Q: The target is a DUF4761 domain-containing protein from Enterobacterales: MQQVNYQLIRYKSHCSIYRGFSVHKLPRNATRKITQYRVTLGDDSFGKFDALAQATGFIDRLFEGRK

The starting nanobody, numbered sequentially along its chain, is: QVQLVESGGGLVQAGGSLRLSCAASGFTGSPIIMRWYRQAPGKEREWVAAIAIRFGMTYYADSVKGRFTISRDNAKNTVYLQMNSLKPEDTAVYYCNVLAADSGGGMSAYWGQGTQVTVSA

Predicted structure:
């Protein structure tokens, strides 16, 4: 469904849905020094991002062809 | 080997309609997003519309909203672009593009050869 803006919908504590993609929040720990966000669609992973806006921006560019 | 074949282009008068098809085959990975682009002479290629394959969500450039409709046939792995209320500025070569997941966790883009759409005044 197309709208004027796209919504990030919180599905679980560390999982949100954006334009049909899952965005998983990976909190900081002893190994991961910053919060990161992993984008998936079904079984496919599309990498990790250092900020939520980077993850949603990546998804937006997939639809528009700007990578 | 991935192949994308566009069809349905042609010459039409302003106000008319055309339906483009893009038949996709040969993917080893998962197609994720199928897109239409167009390129008019002397201009850069521009995005027109997209459809997310799994969930069917559709997206349009502002210049075509309300006039163009992207859709797919799940059974045939084919995507369509219904173009209504055509204007001379819609004249371009229209390209089908598929973004597919590869086995390494990345994505690859595949392009068709293009189909000419000409809209006369």
């Amino acid at each position: 469904m197309q709208q004027v803006n796209y919504q990030l919908i919180r599905y679980k504590s560390h999982c949100s849905i954006y334009r049909g993609f899952s965005v998983h929040k990976l909190p900081r720990n002893a190994t991961r020094k910053i919060t990161q966000y992993r984008v998936t669609l079904g079984d496919d992973s599309f990498g990790k991002f250092d900020a939520l806006a980077q993850a949603t921006g990546f998804i937006d560019r997939l639809f528009e062809g700007r990578k | 080997q991935v192949q994308l074949v566009e069809s349905g282009g042609g010459l039409v008068q302003a106000g008319g309609s055309l339906r483009l098809s893009c038949a996709a085959s040969g993917f080893t990975g998962s197609p994720i997003i199928m897109r239409w682009y167009r390129q008019a002479p002397g201009k850069e290629r521009e995005w027109v519309a997209a459809i997310a394959i799994r969930f069917g969500m559709t997206y349009y450039a502002d210049s075509v909203k309300g006039r163009f409709t992207i859709s797919r046939d799940n059974a045939k792995n084919t995507v369509y672009l219904q173009m209504n209320s055509l204007k001379p500025e819609d004249t371009a070569v229209y390209y089908c593009n598929v973004l597919a997941a590869d086995s390494g966790g990345g994505m690859s883009a595949y392009w068709g050869q293009g189909t000419q759409v000409t809209v006369s005044a």

A: Every structure and binding effect here is a computed prediction, not an experimental result.

Q: The starting binder has no reliable placement on the target, so its contacts are unknown. Would M57→I + L99→I hurt its grip?

A: Yes, it is predicted to weaken binding. The mutant cannot be placed either, so the start remains the incumbent, the best design so far.

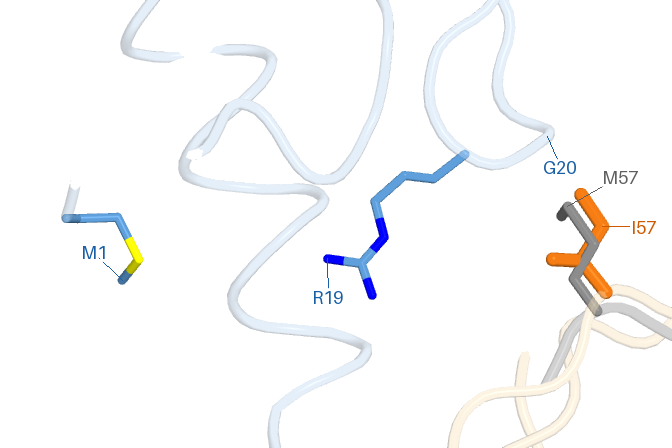
Binder M57→I is shown near target M1, R19 and G20, with the old side chain gray, the new one orange and target residues blue. Each close-up shows one of several predicted models, with close polar atoms joined by dashes; the text goes by what most predictions agree on, which may be fewer bonds.

Q: Is it a worse binder after M57→L + A109→E, in CDR2 and CDR3?

A: Yes, it is expected to bind worse. With no dependable pose, there are no contacts to explain why.

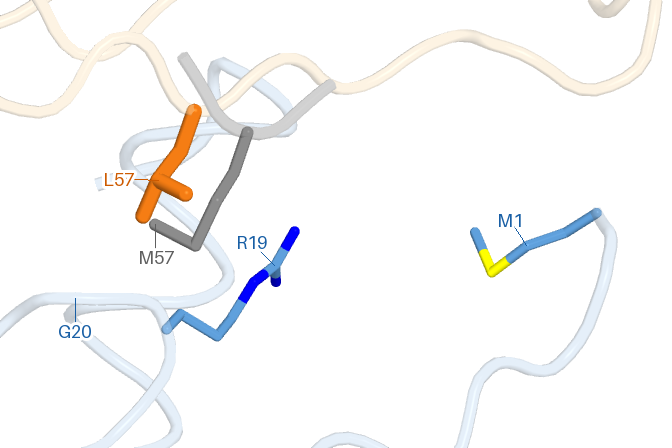
Binder M57→L is shown near target M1, R19 and G20.

Q: Is F55→L + G105→P, in the same loops, an improvement or a regression?

A: A predicted regression. Removing an aromatic ring and stiffening CDR3 leaves the placement unresolved.

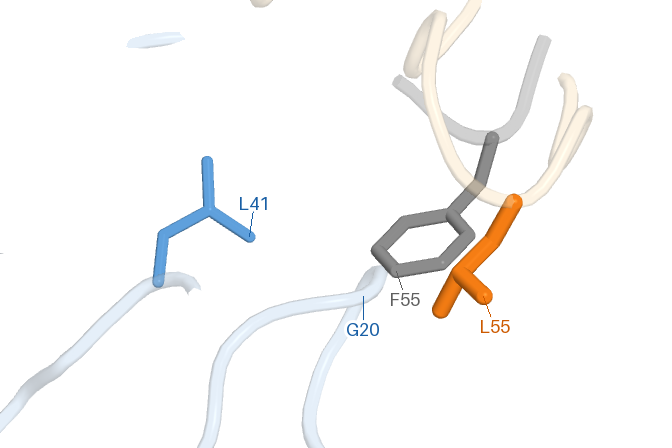
Binder F55→L is shown near target G20 and L41.

Q: What impact does A50→Y + R54→K, both in CDR2, have on binding strength?

A: Predicted strength decreases. The pose is still uncertain, and so is the cause.

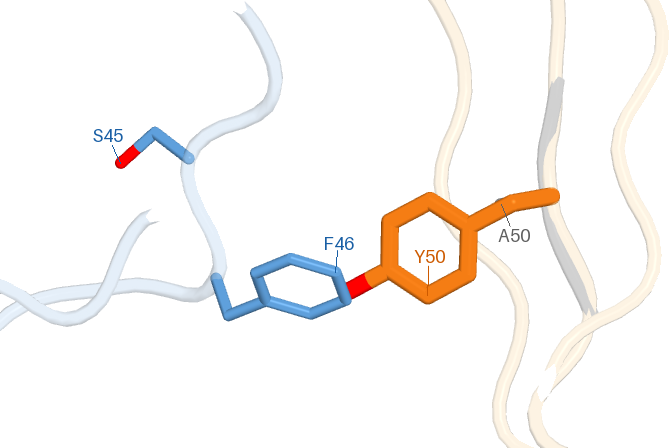
Binder A50→Y is shown near target S45 and F46, with the old binder overlaid on the new pose.

Q: If we swap in A52→L + G105→E, in CDR2 and CDR3, does the binder hold on any differently?

A: Yes, it is predicted to hold on better, and becomes the incumbent. A credible pose emerges, with binder L52 against target G20, F21 and F63. Binder E105 forms a salt bridge with target R38, hydrogen-bonds to S45 and lies along the S45–G47 strand. A hydrophobic anchor and a charged one plausibly fix the orientation, though their contributions cannot be separated.

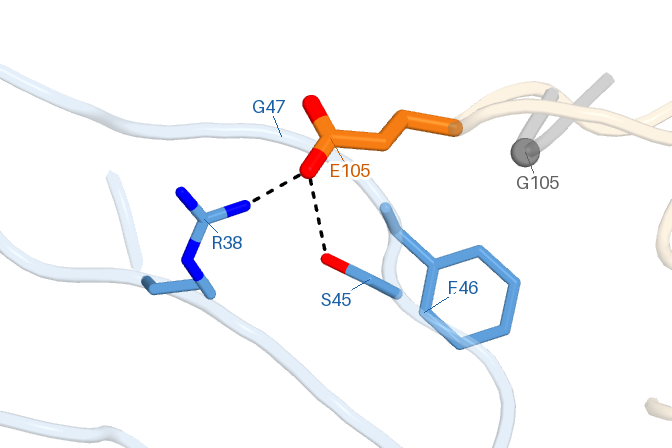
Binder G105→E is shown near target R38, S45, F46 and G47.

Q: In CDR3, L99 touches target L62, and M107 touches target F46 and L62. Would L99→D + M107→L hurt the grip?

A: Yes, predicted binding weakens sharply, and the pose becomes unreliable. An acid beside a hydrophobic patch may be costly unless it finds a positive partner.

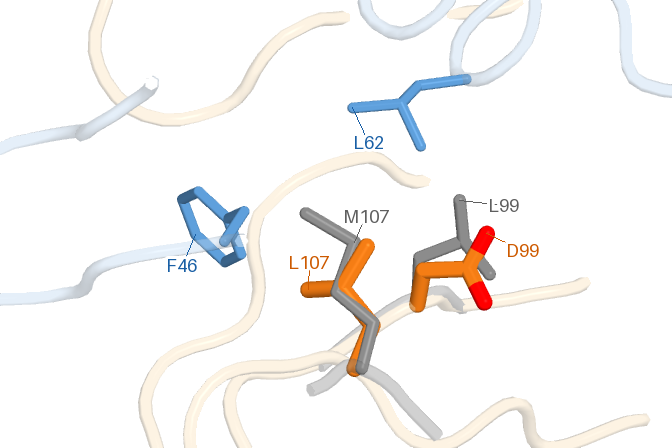
Binder L99→D + M107→L is overlaid on the earlier pose near target F46 and L62.

Q: Binder F55 rests on target G20 and L41, binder L99 meets target L62, and binder G104 grazes target S45. Is binding worse after F55→W + L99→V + G104→A?

A: Yes, far worse in the prediction, with no trustworthy pose. Tryptophan may be too bulky here, but any of the three could be responsible.

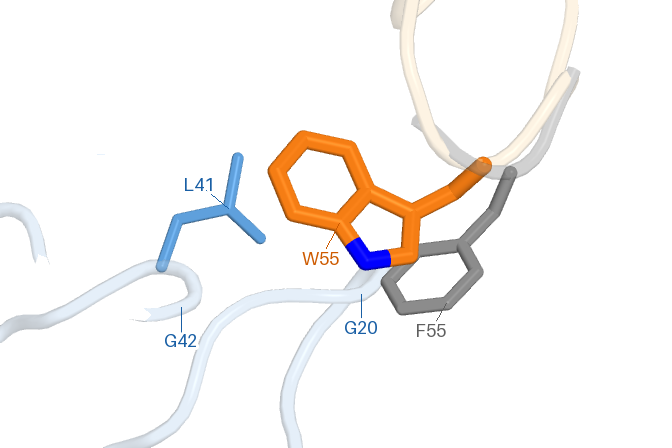
Binder F55→W is overlaid on the earlier pose near target G20, L41 and G42.

Q: S30 in CDR1 brushes target D44, and binder R54 leans on target L41. Is S30→G + R54→P an improvement or a regression?

A: A large predicted regression, leaving the placement uncertain. Proline may distort CDR2, while glycine may loosen CDR1.

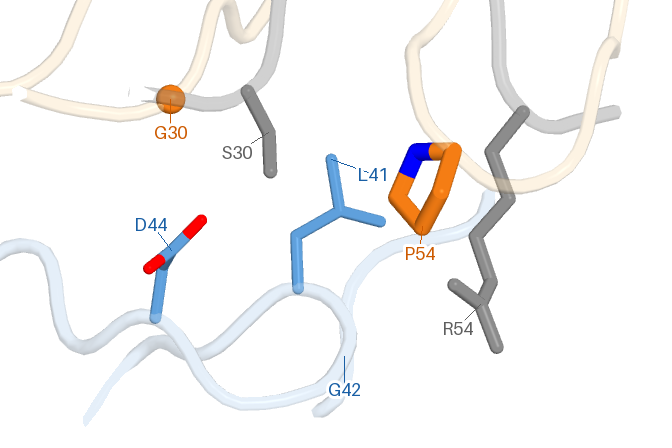
Binder S30→G + R54→P is shown near target L41, G42 and D44.

Q: F55→V + M107→L alters the side chains facing target G20 and L41, and target F46 and L62, respectively. What is the impact?

A: Computed binding strength falls steeply, and no clear pose remains. Valine may be too short to cover what the ring covers, though it is not tested alone.

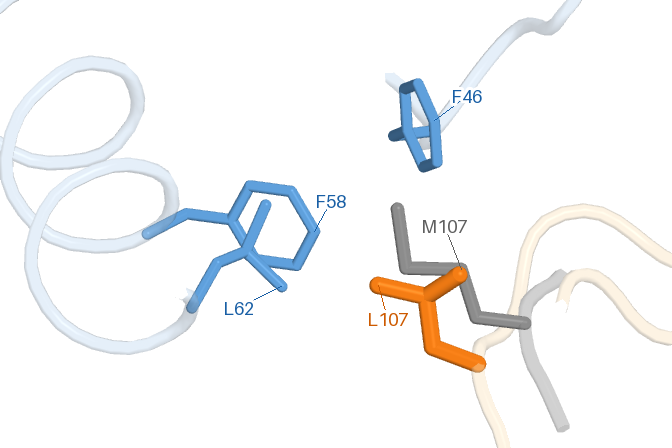
Binder M107→L is shown near target F46, F58 and L62.

Q: Y59 in CDR2 touches target Y6, R19 and F63, hydrogen-bonding to R19, and binder M107 meets target F46 and L62. With Y59→V + M107→L, does the hold change?

A: Yes, the modelled hold improves, making this the incumbent. Binder V59 keeps only target F63, binder L107 keeps both of methionine's partners, and binder R35 now reaches target F63. Compact hydrophobic side chains may let the surfaces settle together, outweighing the lost hydrogen bond. Since L107 is tolerated here, its companion replacements look likelier to explain the earlier losses.

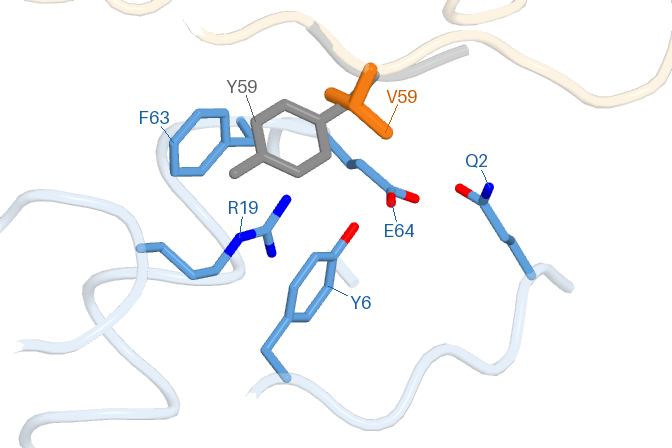
Binder Y59→V is shown near target Y6, R19 and F63.

Q: Binder S30 still skims target D44, and binder L107 sits against target F46 and L62. Would S30→W + L107→M hurt the grip?

A: Yes, it is expected to weaken binding greatly. Binder W30 finds no lasting partner, although binder M107 adds target F58 and binder D62 hydrogen-bonds to the backbone of target Q2. These contacts do not explain the loss.

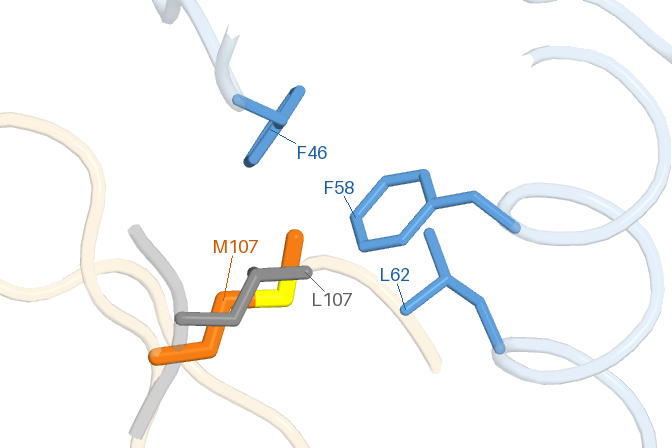
Binder L107→M is shown near target F46, F58 and L62.

Q: Near that lightly engaged S30, binder I32 nestles against target F21, L41 and F46. Is S30→Y + I32→N a worse binder than the incumbent?

A: Yes, it is predicted to bind far worse and has no settled pose. Polar asparagine probably suits those three hydrophobic residues poorly, though the tyrosine may contribute.

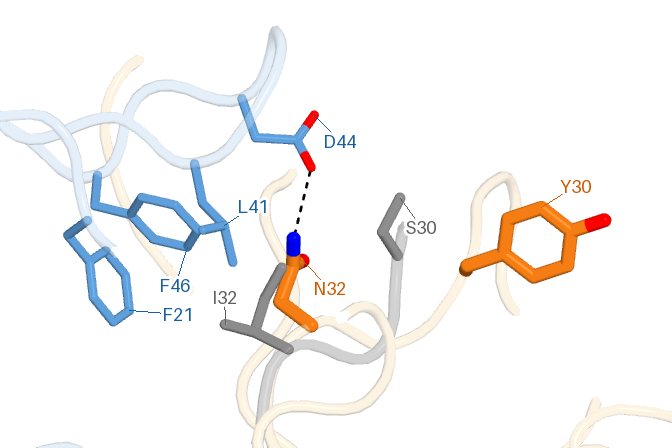
Binder S30→Y + I32→N is shown near target F21, L41, D44 and F46.

Q: Binder F55 covers target G20 and L41, binder V59 meets target F63, and binder E105 engages target R38 and S45–G47. Is F55→L + V59→Y + E105→G an improvement or a regression?

A: A large computed regression, with the pose in doubt. Y59 is compatible with an earlier incumbent's pose, so suspicion falls more on losing the glutamate's salt bridge or the phenylalanine ring.

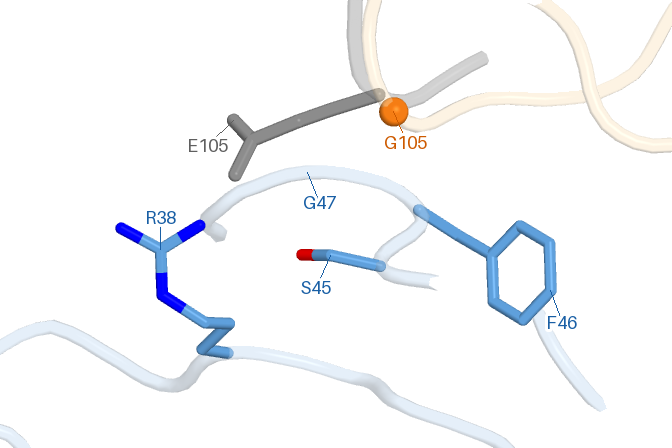
Binder E105→G is overlaid on the earlier pose near target R38 and S45–G47.

Q: Binder I32 and R54 share target L41, with I32 also on target F21 and F46, while binder E105 pairs with target R38. What does I32→G + R54→I + E105→D do to binding?

A: Predicted strength drops greatly, and the binder cannot be placed reliably. Glycine may leave a hydrophobic gap, and aspartate, despite keeping the charge, may fall short of the arginine.

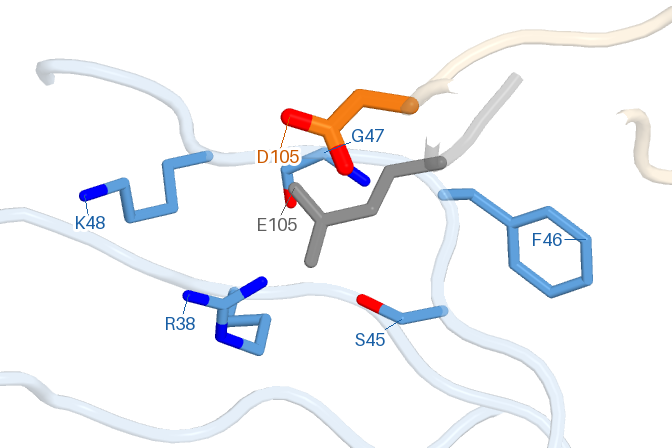
Binder E105→D is overlaid on the earlier pose near target R38 and S45–K48.

Q: Binder I33 touches target L62 and F63, binder L52 touches target F21 and F63, and binder E105 holds target R38. If we swap in I33→V + L52→F + E105→I, is the hold any different?

A: Yes, it is modelled to lose much of its hold, along with a definite pose. Isoleucine cannot form the salt bridge, and the two size changes may spoil the fit around target F63.

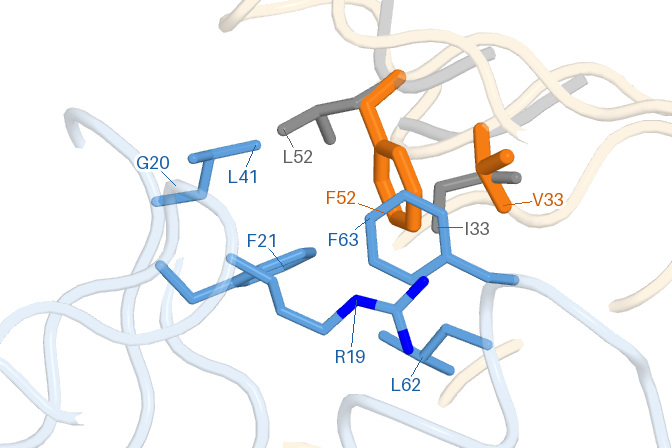
Binder I33→V + L52→F is overlaid on the earlier pose near target F21, L41, L62 and F63.

Q: With binder S30 at the edge of target D44 and binder F55 on target G20 and L41, would S30→K + F55→E hurt the grip?

A: Yes, severely, according to the prediction, and the placement becomes unclear. Any attraction between lysine and target D44 is probably outweighed by putting a charge against target L41.

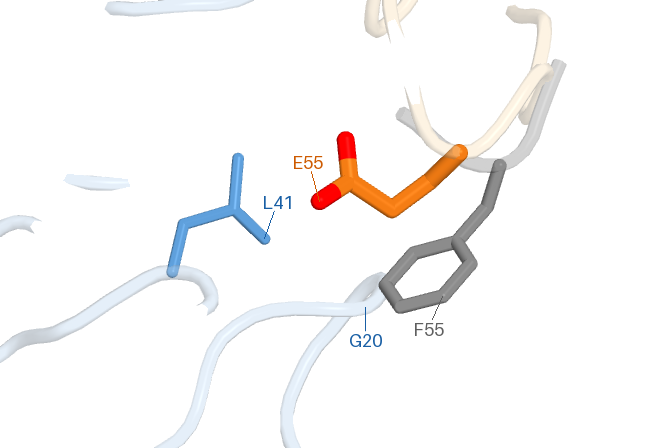
Binder F55→E is shown near target G20 and L41.

Q: Binder G106 only grazes target S45 and F46, as binder S30 does target D44. Is binding worse after S30→D + G106→L?

A: Yes, predicted binding is much worse, with no convincing pose. Aspartate may repel target D44, or CDR3 may need glycine's flexibility between its contacting neighbors.

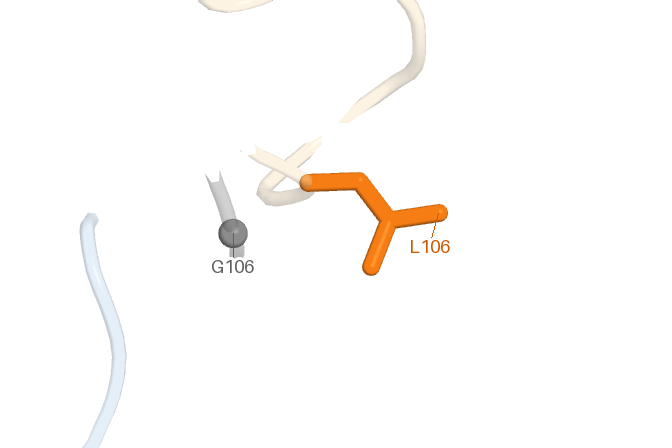
Binder G106→L is shown with no target residue close enough to draw.

Q: Binder M57 lies against target R19, binder L99 touches target L62, and binder A109 has no consistent partner. Is M57→L + L99→D + A109→E an improvement or a regression?

A: A predicted improvement, and the new incumbent. Binder D99 and E109 both form salt bridges with target K67, while binder L57 stays on target R19. Binder L52 gains target L41, and binder R35 loses target F63. All three replacements appear in earlier losing mutants, so context seems to matter: the acids may capture the lysine together once the rest of the interface is seated.

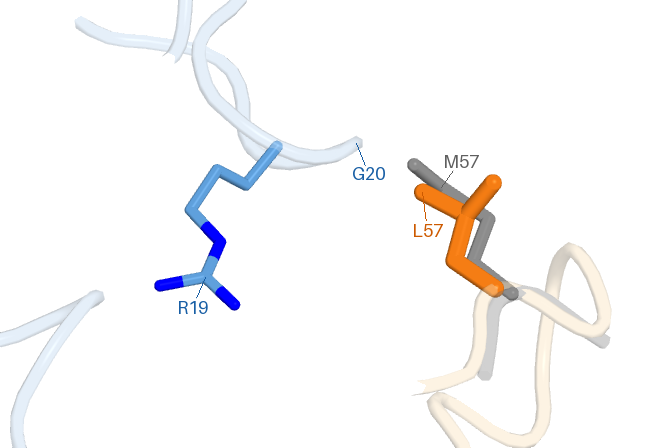
Binder M57→L is shown near target R19 and G20.

Q: Binder L52 now contacts target G20, F21, L41 and F63, and binder E105 still engages target R38 and S45–G47. What is the impact of L52→N + E105→G?

A: Expected binding strength decreases sharply, and the pose is no longer dependable. Removing a hydrophobic anchor and a salt bridge together is the likely cause.

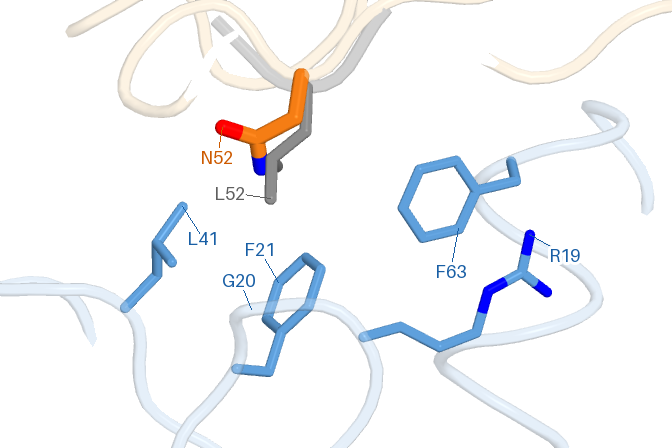
Binder L52→N is overlaid on the earlier pose near target G20, F21, L41 and F63.

Q: Which design comes out best overall?

A: The incumbent carrying A52→L + M57→L + Y59→V + L99→D + G105→E + M107→L + A109→E. It is predicted to bind far better than the start, with moderate confidence in its interface.

Its sequence is: QVQLVESGGGLVQAGGSLRLSCAASGFTGSPIIMRWYRQAPGKEREWVAAILIRFGLTVYADSVKGRFTISRDNAKNTVYLQMNSLKPEDTAVYYCNVDAADSGEGLSEYWGQGTQVTVSA

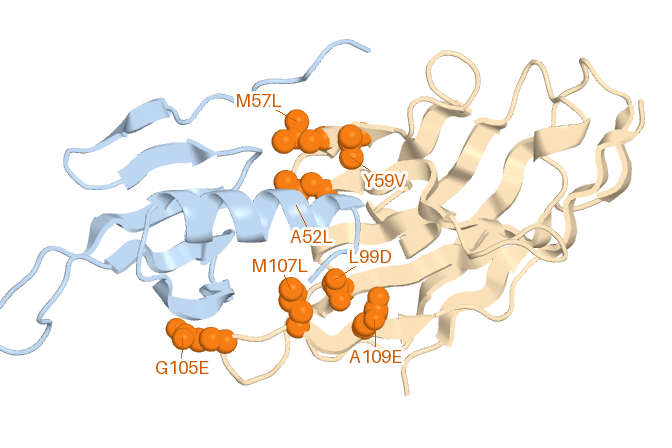
The final complex shows the target in pale blue and the binder in pale orange, with side chains that differ from the start as orange spheres.

Q: What does this target want from a binder?

A: The predictions favor a hydrophobic center with acidic partners around it. Aliphatic side chains at binder I32, I33, L52, V59 and L107 cover target F21, L41, F46, F58, L62 and F63, while the ring of binder F55 lies over target G20 and L41. In CDR3, they favor glutamate at 105 for target R38 and S45, and acids at both 99 and 109 for target K67.

They disfavor mutants that put polar residues at binder 32, 52 or 55, resize F55, give up E105, or replace S30, R54 or G106. Those replacements all come in combinations, so each is a caution and none is an isolated effect.